# An antibody Fv against an HPt domain-containing protein from Negativicutes

The target was an HPt domain-containing protein from Negativicutes: MTVYRIQIDQELADLIPGFMENRNSDIIQLTAALQQEDYAKIMVVGHTLKGIGGGYGFPVITDLGAAIEQAAKDQDIDKAYELVAELKAYLQSVEIVYE

The starting Fv, numbered sequentially along each chain, was: VH: QVQLVQSGAEVKKPGASVKVSCKGSGYTFKYFYIHWVRQAPGQRLEWIGEIFPFKGSTKYNQKFKGRVTLTVDISASTAYMELSSLRSEDTAVYYCAREDIWSSLPQSLDIWGQGTLVTVSS VL: DVVMTQSPLSLPVTPGEPASISCRSSQSLLNILGQNFLNWYLQKPGQSPQLLIYGASNRASGVPDRFSGSGSGTDFTLKISRVEAEDVGVYYCMQLLHEPLTFGQGTKVEIK

The two are predicted to dock like this:
Amino acid sequence: MTVYRIQIDQELADLIPGFMENRNSDIIQLTAALQQEDYAKIMVVGHTLKGIGGGYGFPVITDLGAAIEQAAKDQDIDKAYELVAELKAYLQSVEIVYE
Amino acid sequence: QVQLVQSGAEVKKPGASVKVSCKGSGYTFKYFYIHWVRQAPGQRLEWIGEIFPFKGSTKYNQKFKGRVTLTVDISASTAYMELSSLRSEDTAVYYCAREDIWSSLPQSLDIWGQGTLVTVSS
Amino acid sequence: DVVMTQSPLSLPVTPGEPASISCRSSQSLLNILGQNFLNWYLQKPGQSPQLLIYGASNRASGVPDRFSGSGSGTDFTLKISRVEAEDVGVYYCMQLLHEPLTFGQGTKVEIK
């Protein structure tokens, strides 16, 4: 239902496949860390997402990264599960429009 | 093991409502979406909607909008589907299914309930 | 709605022989992450559907390796390298990318 159309500078087009593949890796790492309640790992991945989302024009990734990092600092495993599920849903619903 | 157990068969008259339950066990219920799917005799499977127990958020097939309500009771690890204003065309087996977003990429409906036959007849 | 079209709709087979089922989607099932949102299910007589393949090509846990899936975008195939008697039932493809989620018509596999 919800499709997030993201406008990306055409100069970044060559970088997007690698950027998105790294997000698949992040989801895999987060999922494993959730199952182990590895808050340190969740915090590190959340922090990284917070830092890189803005550079590619994905403010939702930045916001989710910050929230994931905070959930890990709070050791709130339920919130962490919710946010990682939300991140996965967002990434699967993105459509890129180059400009 | 991971399983979904549904409530028993129902016989209803046109215009009535039915509420089917789906109890999950063997996993952390609140972290997995529950989908509802029906199969009328001789017909293909038809998606009704989904609910995420943790947030209570729902999505519905627009075909059923206004007649279907999905709810959960997290403390009982149970999802419910209520379908109102029943018609003979609603006669079907109703399934619940778990969406596994954690161990498969992309996600899948990996565990299904045994099905609940709802018969609507006058 | 995304239309899922299976072929053939009926597939009589001899045990030990291969079987192949085609599924075509009216819209691409490939997302930006390179994932295909296509599942295959087997519904044995009198049973609920059981997951065989997710993501077009990944076998679900406990599914024998005689089952394999392939394809991308709009065209997908399920293959059974050697059909066994326990494989009878109706096979469905399902797409999970576009709302509403939709299923193919089913392919009935039976022993001749």

All structures and outcomes were computed rather than measured, so every effect on binding is a prediction.

## Heavy CDR1 and light CDR1

The first candidate carried heavy Y31A + Q107I. The starting design could not be placed reliably on the target, so the partners of heavy Tyr31 in CDR1 and Gln107 in CDR3 were unknown. Compared with the start, the pair produced looser predicted binding. Both mutations removed polar groups, but without a dependable model neither could be blamed.

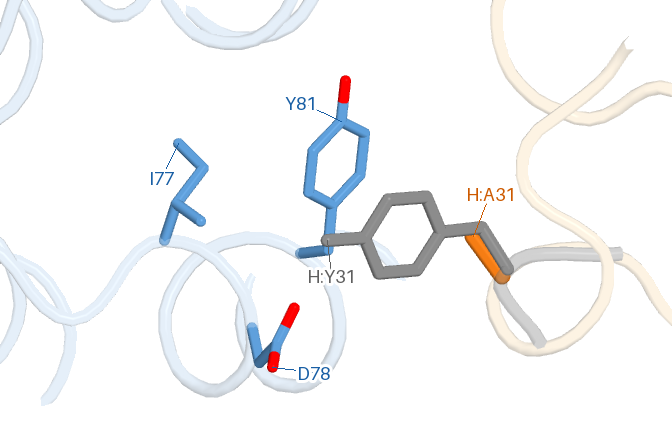
Heavy Y31A is shown by target Ile77, Asp78 and Tyr81, with the old side chain gray, the new one orange and target residues blue. Only one of the repeated predictions is pictured each time, with dashes for its possible hydrogen bonds; some don't hold up in repeat predictions, and the text doesn't count them.

Heavy Y31F kept the same tyrosine's ring and removed only its hydroxyl. Here the mutation lowered predicted binding. The pose remained uncertain, so the result only hinted that the hydroxyl was useful.

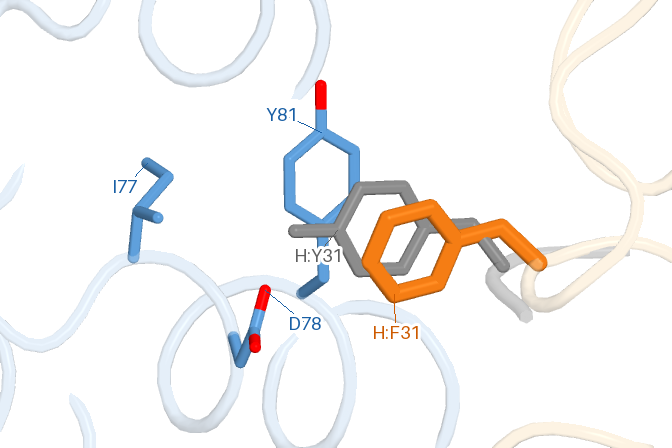
Heavy Y31F is shown with target Ile77, Asp78 and Tyr81.

Light L33I moved the branch point of a CDR1 leucine, whose contacts were also unknown, closer to the backbone. When evaluated, it hurt predicted binding. No trustworthy structure emerged to explain why, and the start remained the current lead.

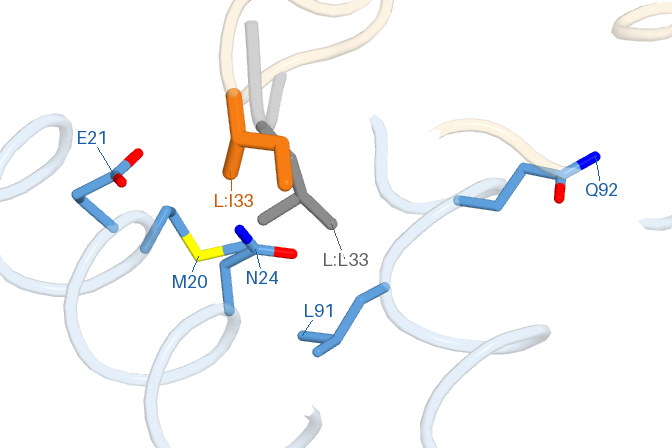
Light L33I appears with target Met20, Glu21, Asn24, Leu91 and Gln92.

## The CDR3 loops

Heavy Q107N + light E99L shortened an amide in one CDR3 and replaced an acid with a hydrophobic residue in the other. Neither old residue had assignable partners. Against the current lead, the pair produced tighter predicted binding and was carried forward. The complex was now well defined: heavy Asn107 hydrogen-bonded to target Lys88 and Gln92, and light Leu99 lay against target Met1. Each pairing made chemical sense, polar with polar and greasy with greasy, but their contributions could not be separated.

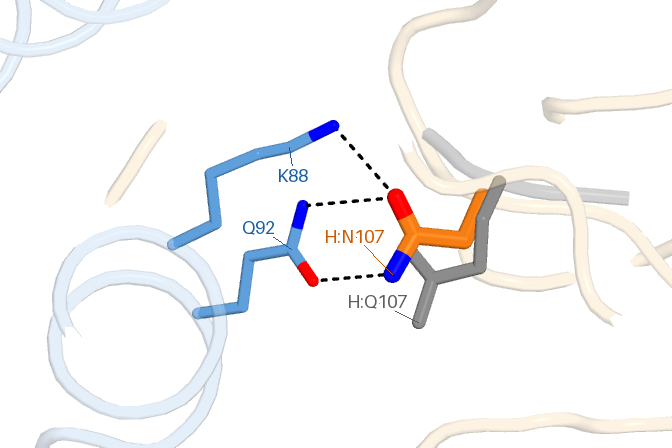
Heavy Q107N is drawn with target Lys88 and Gln92.

Heavy W102F shrank a CDR3 ring that rested on target Thr31, Leu34, Tyr81, Val84 and Ala85. Here predicted binding fell sharply, and the Fv lost its defined placement. The indole had bridged two helical stretches of the target, which a phenyl ring was probably too small to do.

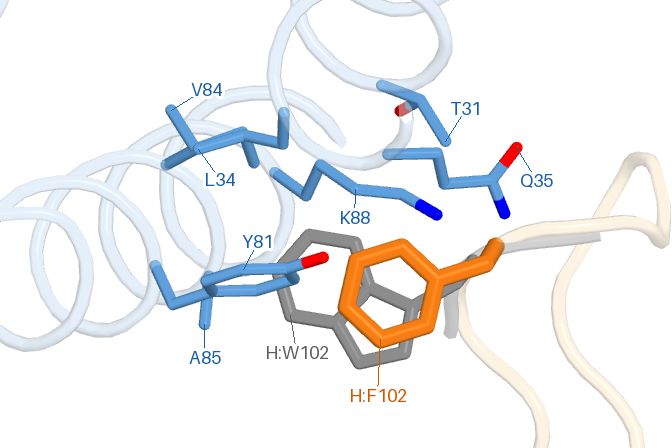
Heavy W102F, laid onto the earlier design's pose, is shown with target Thr31, Leu34, Tyr81, Val84 and Ala85.

## Light CDR1 at the target strand

Light I32E put an acid where isoleucine had touched target Met20, Val94 and Ile96. The mutation helped predicted binding greatly and joined the current lead. Light Glu32 contacted target Met20, Glu95 and Ile96 and hydrogen-bonded to the Ile96 backbone. Elsewhere, the heavy Ser104 backbone gained a hydrogen bond to target Lys88 and heavy Leu105 met target Asn24, while heavy Tyr31 stopped packing against target Asp78. A polar side chain may have suited the exposed strand backbone, but the gain could also have come from removing an awkward isoleucine and letting the interface resettle.

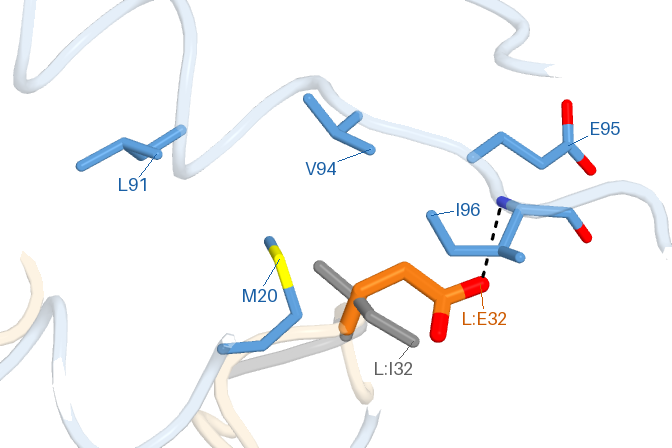
Light I32E is shown with target Met20, Val94, Glu95 and Ile96.

## The heavy chain along the target helices

Heavy Y31F was tried in this new background, where the tyrosine hydrogen-bonded to target Asp78 and leaned on target Tyr81. Compared with the current lead, it produced looser modelled binding. Phenylalanine touched both residues but could not make the hydrogen bond, suggesting that a donor was worth more beside the carboxylate than packing alone.

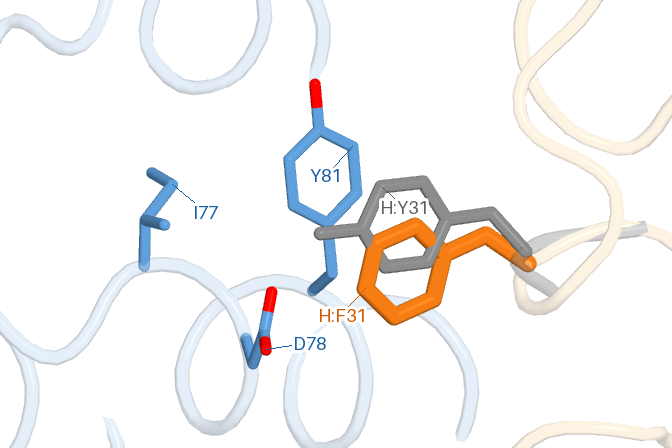
Heavy Y31F appears beside target Ile77, Asp78 and Tyr81.

Heavy I101V trimmed a methyl group from a CDR3 residue that sat against target Ala85 and hydrogen-bonded through its backbone to target Lys88. Here the mutation lowered predicted binding severely, leaving no reliable pose. Valine offered the same backbone groups, so the extra carbon probably mattered for packing or for supporting the loop beside heavy Trp102.

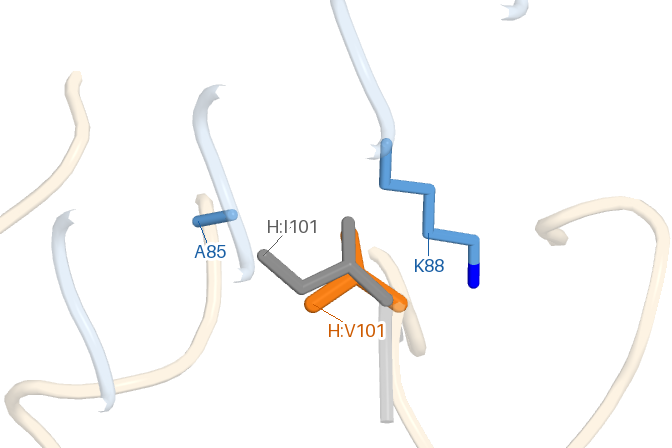
Heavy I101V is drawn with target Ala85 and Lys88.

Heavy K30N + Y31I altered both CDR1 partners of target Asp78: the lysine formed a salt bridge with it, and the tyrosine hydrogen-bonded to it while touching target Tyr81. On evaluation, the pair hurt predicted binding badly. Heavy Asn30 found no lasting partner, and heavy Ile31 kept only the Tyr81 contact. Farther away, heavy Asn107 picked up a hydrogen bond to target Gln92, and light Leu33 replaced heavy Leu105 against target Asn24. Releasing Asp78 altogether was a plausible cause, though the cost could not be divided between the mutations.

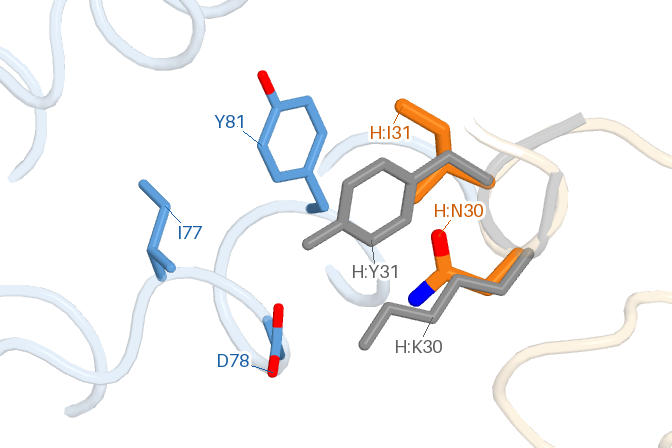
Heavy K30N + Y31I is shown with target Ile77, Asp78 and Tyr81.

Heavy W102N + light Q35Y replaced the indole lying between target Leu34 and Tyr81, along with a light CDR1 glutamine that hydrogen-bonded to target Asn24. Relative to the current lead, predicted binding was far looser, and the complex became uncertain. A small amide seemed a poor cover for that largely hydrophobic patch, in keeping with heavy W102F, although the light mutation may have contributed.

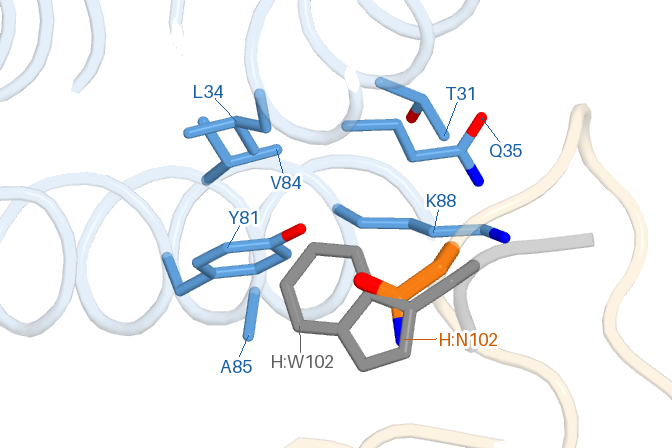
Heavy W102N appears with target Thr31, Leu34, Tyr81, Val84 and Ala85.

## The CDR1 loops and heavy CDR2

Light E32Y exchanged the glutamate that touched target Met20, Glu95 and Ile96 and bonded to the Ile96 backbone. Here predicted binding dropped. Tyrosine kept the strand contacts and the hydrogen bond but lost Met20, while heavy Asn107 gained a hydrogen bond to target Gln92. Bonding to the strand was apparently not sufficient, and the contacts gave no clear account of the decline.

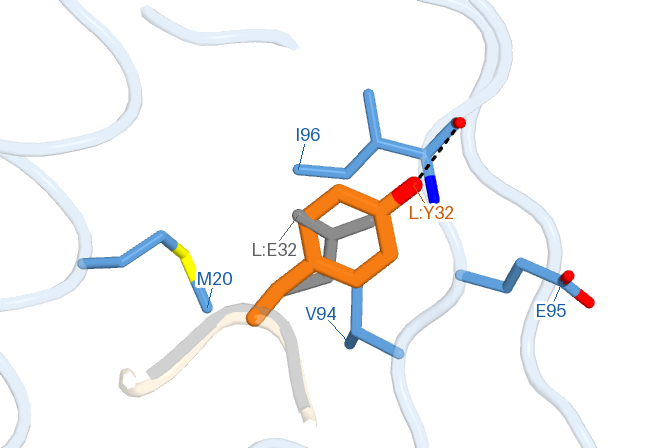
Light E32Y is drawn with target Met20, Val94, Glu95 and Ile96.

Heavy F54L changed a CDR2 ring lying against target Asp78 and Glu82. It helped predicted binding and was kept in the current lead. Leucine touched the same acids, and heavy Tyr31 regained its packing against Asp78. A smaller aliphatic group may have fitted this acidic surface more comfortably, leaving room for the tyrosine.

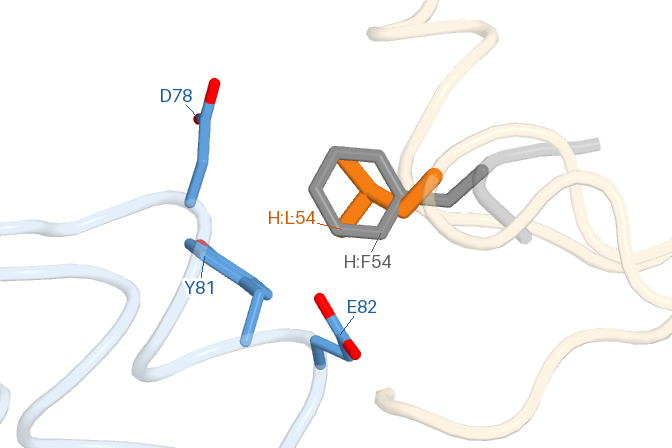
Heavy F54L is shown with target Asp78, Tyr81 and Glu82.

Light E32F replaced a glutamate that now contacted target Glu95 and Ile96, still with its bond to the Ile96 backbone. Compared with the current lead, it produced roughly equivalent predicted binding and was not adopted. Phenylalanine gave up the hydrogen bond and settled against target Ile16, Met20 and Ile96. Hydrophobic packing seemed able to substitute for the polar interaction.

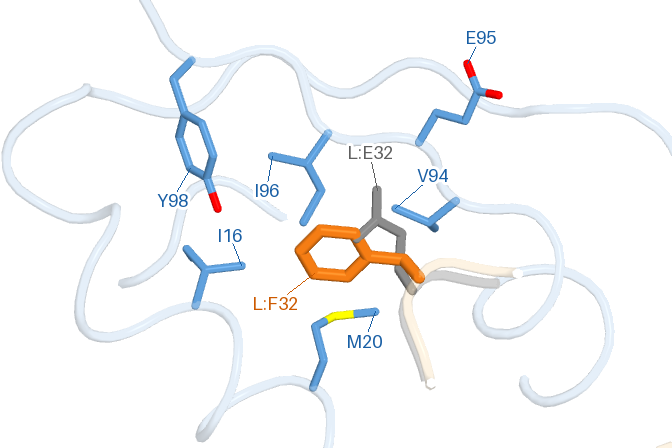
Light E32F appears with target Ile16, Met20, Glu95 and Ile96.

Heavy K30Y put a neutral ring in place of the lysine salt-bridged to target Asp78. Here predicted binding held about steady, and lysine stayed. Tyrosine rested against the same aspartate, suggesting that the charge was dispensable if the side chain still reached the target.

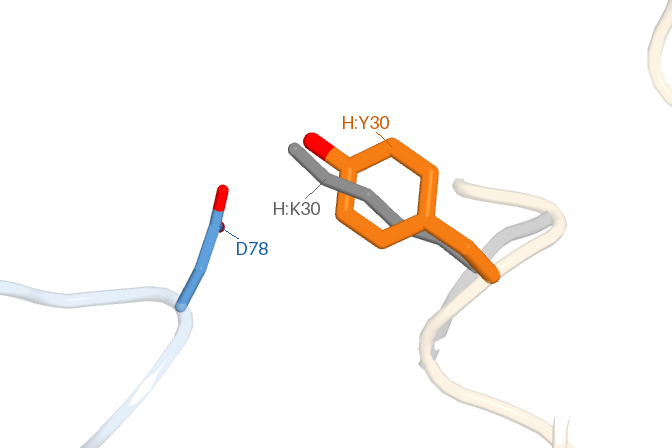
Heavy K30Y is drawn beside target Asp78.

## Around target Gln92

Light N31Y enlarged a CDR1 asparagine that lay against target Gln92 and hydrogen-bonded to its backbone. When evaluated, it hurt predicted binding severely, and no dependable placement remained. The compact amide probably allowed a close approach to the main chain that a bulky ring could not.

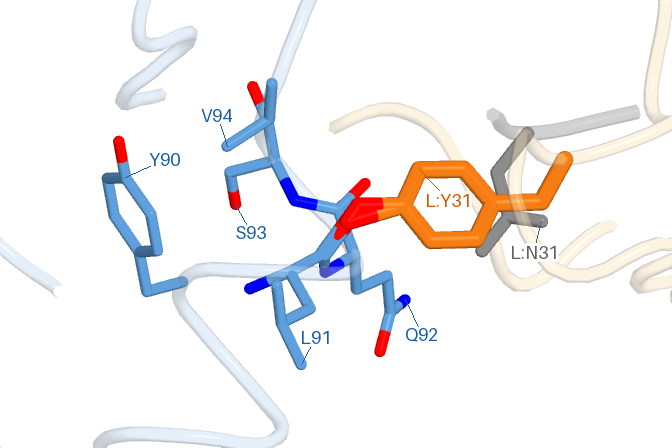
Light N31Y is shown with target Tyr90, Leu91, Gln92, Ser93 and Val94.

Heavy P106V replaced a CDR3 proline that had no persistent contact with the target. Set against the current lead, it produced tighter predicted binding and was carried forward. Valine only grazed target Lys88 and Gln92, but the backbone of neighbouring heavy Leu105 gained hydrogen bonds to both. The benefit was probably indirect, with removal of the proline ring freeing the loop to turn its backbone toward the helix.

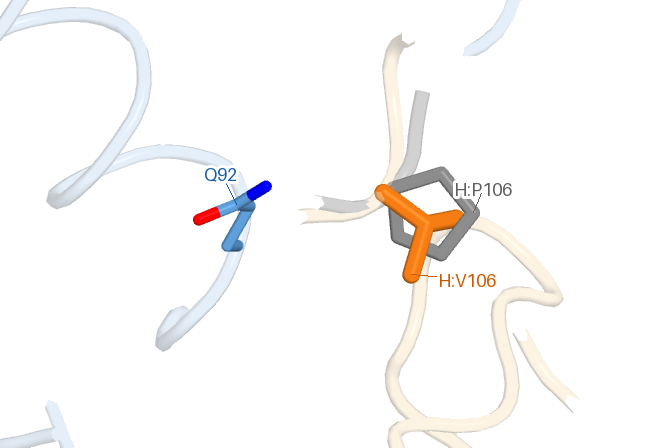
Heavy P106V appears beside target Gln92.

## The CDR1 contacts of both chains

Heavy Y31R + light E32A changed the tyrosine that bonded to target Asp78 and packed against it and Tyr81, together with the glutamate on target Glu95 and Ile96. Here the pair left predicted binding about level, and the current lead was retained. Heavy Arg31 lay against Tyr81 and hydrogen-bonded to it, while light Ala32 touched only Ile96. Arginine may have stood in as a polar partner, and the tolerance of alanine suggested that light I32E had owed much to losing isoleucine. Opposing effects could also have cancelled.

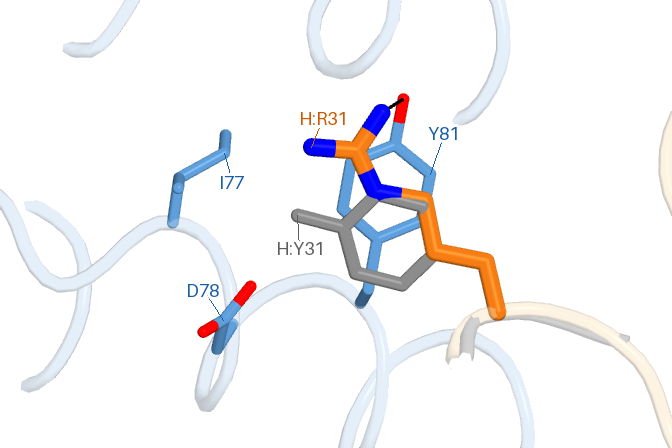
Heavy Y31R is drawn with target Ile77, Asp78 and Tyr81.

## The whole interface

The best design in the series combined heavy F54L + P106V + Q107N with light I32E + E99L. It ranked far above the start in predicted binding and had a confidently modelled interface.

Its sequence was: VH: QVQLVQSGAEVKKPGASVKVSCKGSGYTFKYFYIHWVRQAPGQRLEWIGEIFPLKGSTKYNQKFKGRVTLTVDISASTAYMELSSLRSEDTAVYYCAREDIWSSLVNSLDIWGQGTLVTVSS VL: DVVMTQSPLSLPVTPGEPASISCRSSQSLLNELGQNFLNWYLQKPGQSPQLLIYGASNRASGVPDRFSGSGSGTDFTLKISRVEAEDVGVYYCMQLLHLPLTFGQGTKVEIK

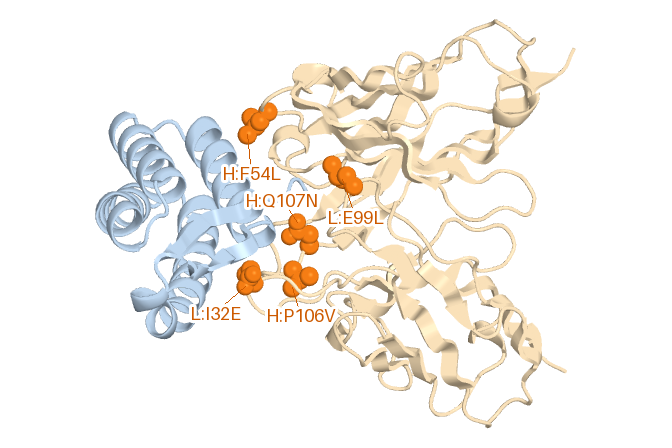
The whole final complex is shown with the target pale blue, the binder pale orange and side chains that differ from the start as orange spheres.

The predictions favored a hydrophobic heavy CDR3 laid across the target helices, with Trp102 spanning the patch around target Leu34 and Tyr81, Ile101 on target Ala85, and Leu105 against target Asn24, Ile27 and Ile28. Beside this core, target Lys88 and Gln92 took hydrogen bonds from heavy Asn107 and the loop backbone, with valine preferred to proline at heavy 106. Near target Asp78, Tyr81 and Glu82, the models favored a large hydrogen-bonding residue at heavy 31, lysine or tyrosine at heavy 30, and leucine over phenylalanine at heavy 54.

On the light chain, the favored design kept the small amide of Asn31 at the target Gln92 backbone, Leu33 against target Met20 and Leu91, and Phe37 and Leu99 against target Met1. Light 32 accepted glutamate or phenylalanine more readily than tyrosine or isoleucine. The predictions argued most strongly against shrinking heavy Ile101 or Trp102, putting a bulky ring at light 31, or stripping heavy 30 and 31 of their polar contacts together.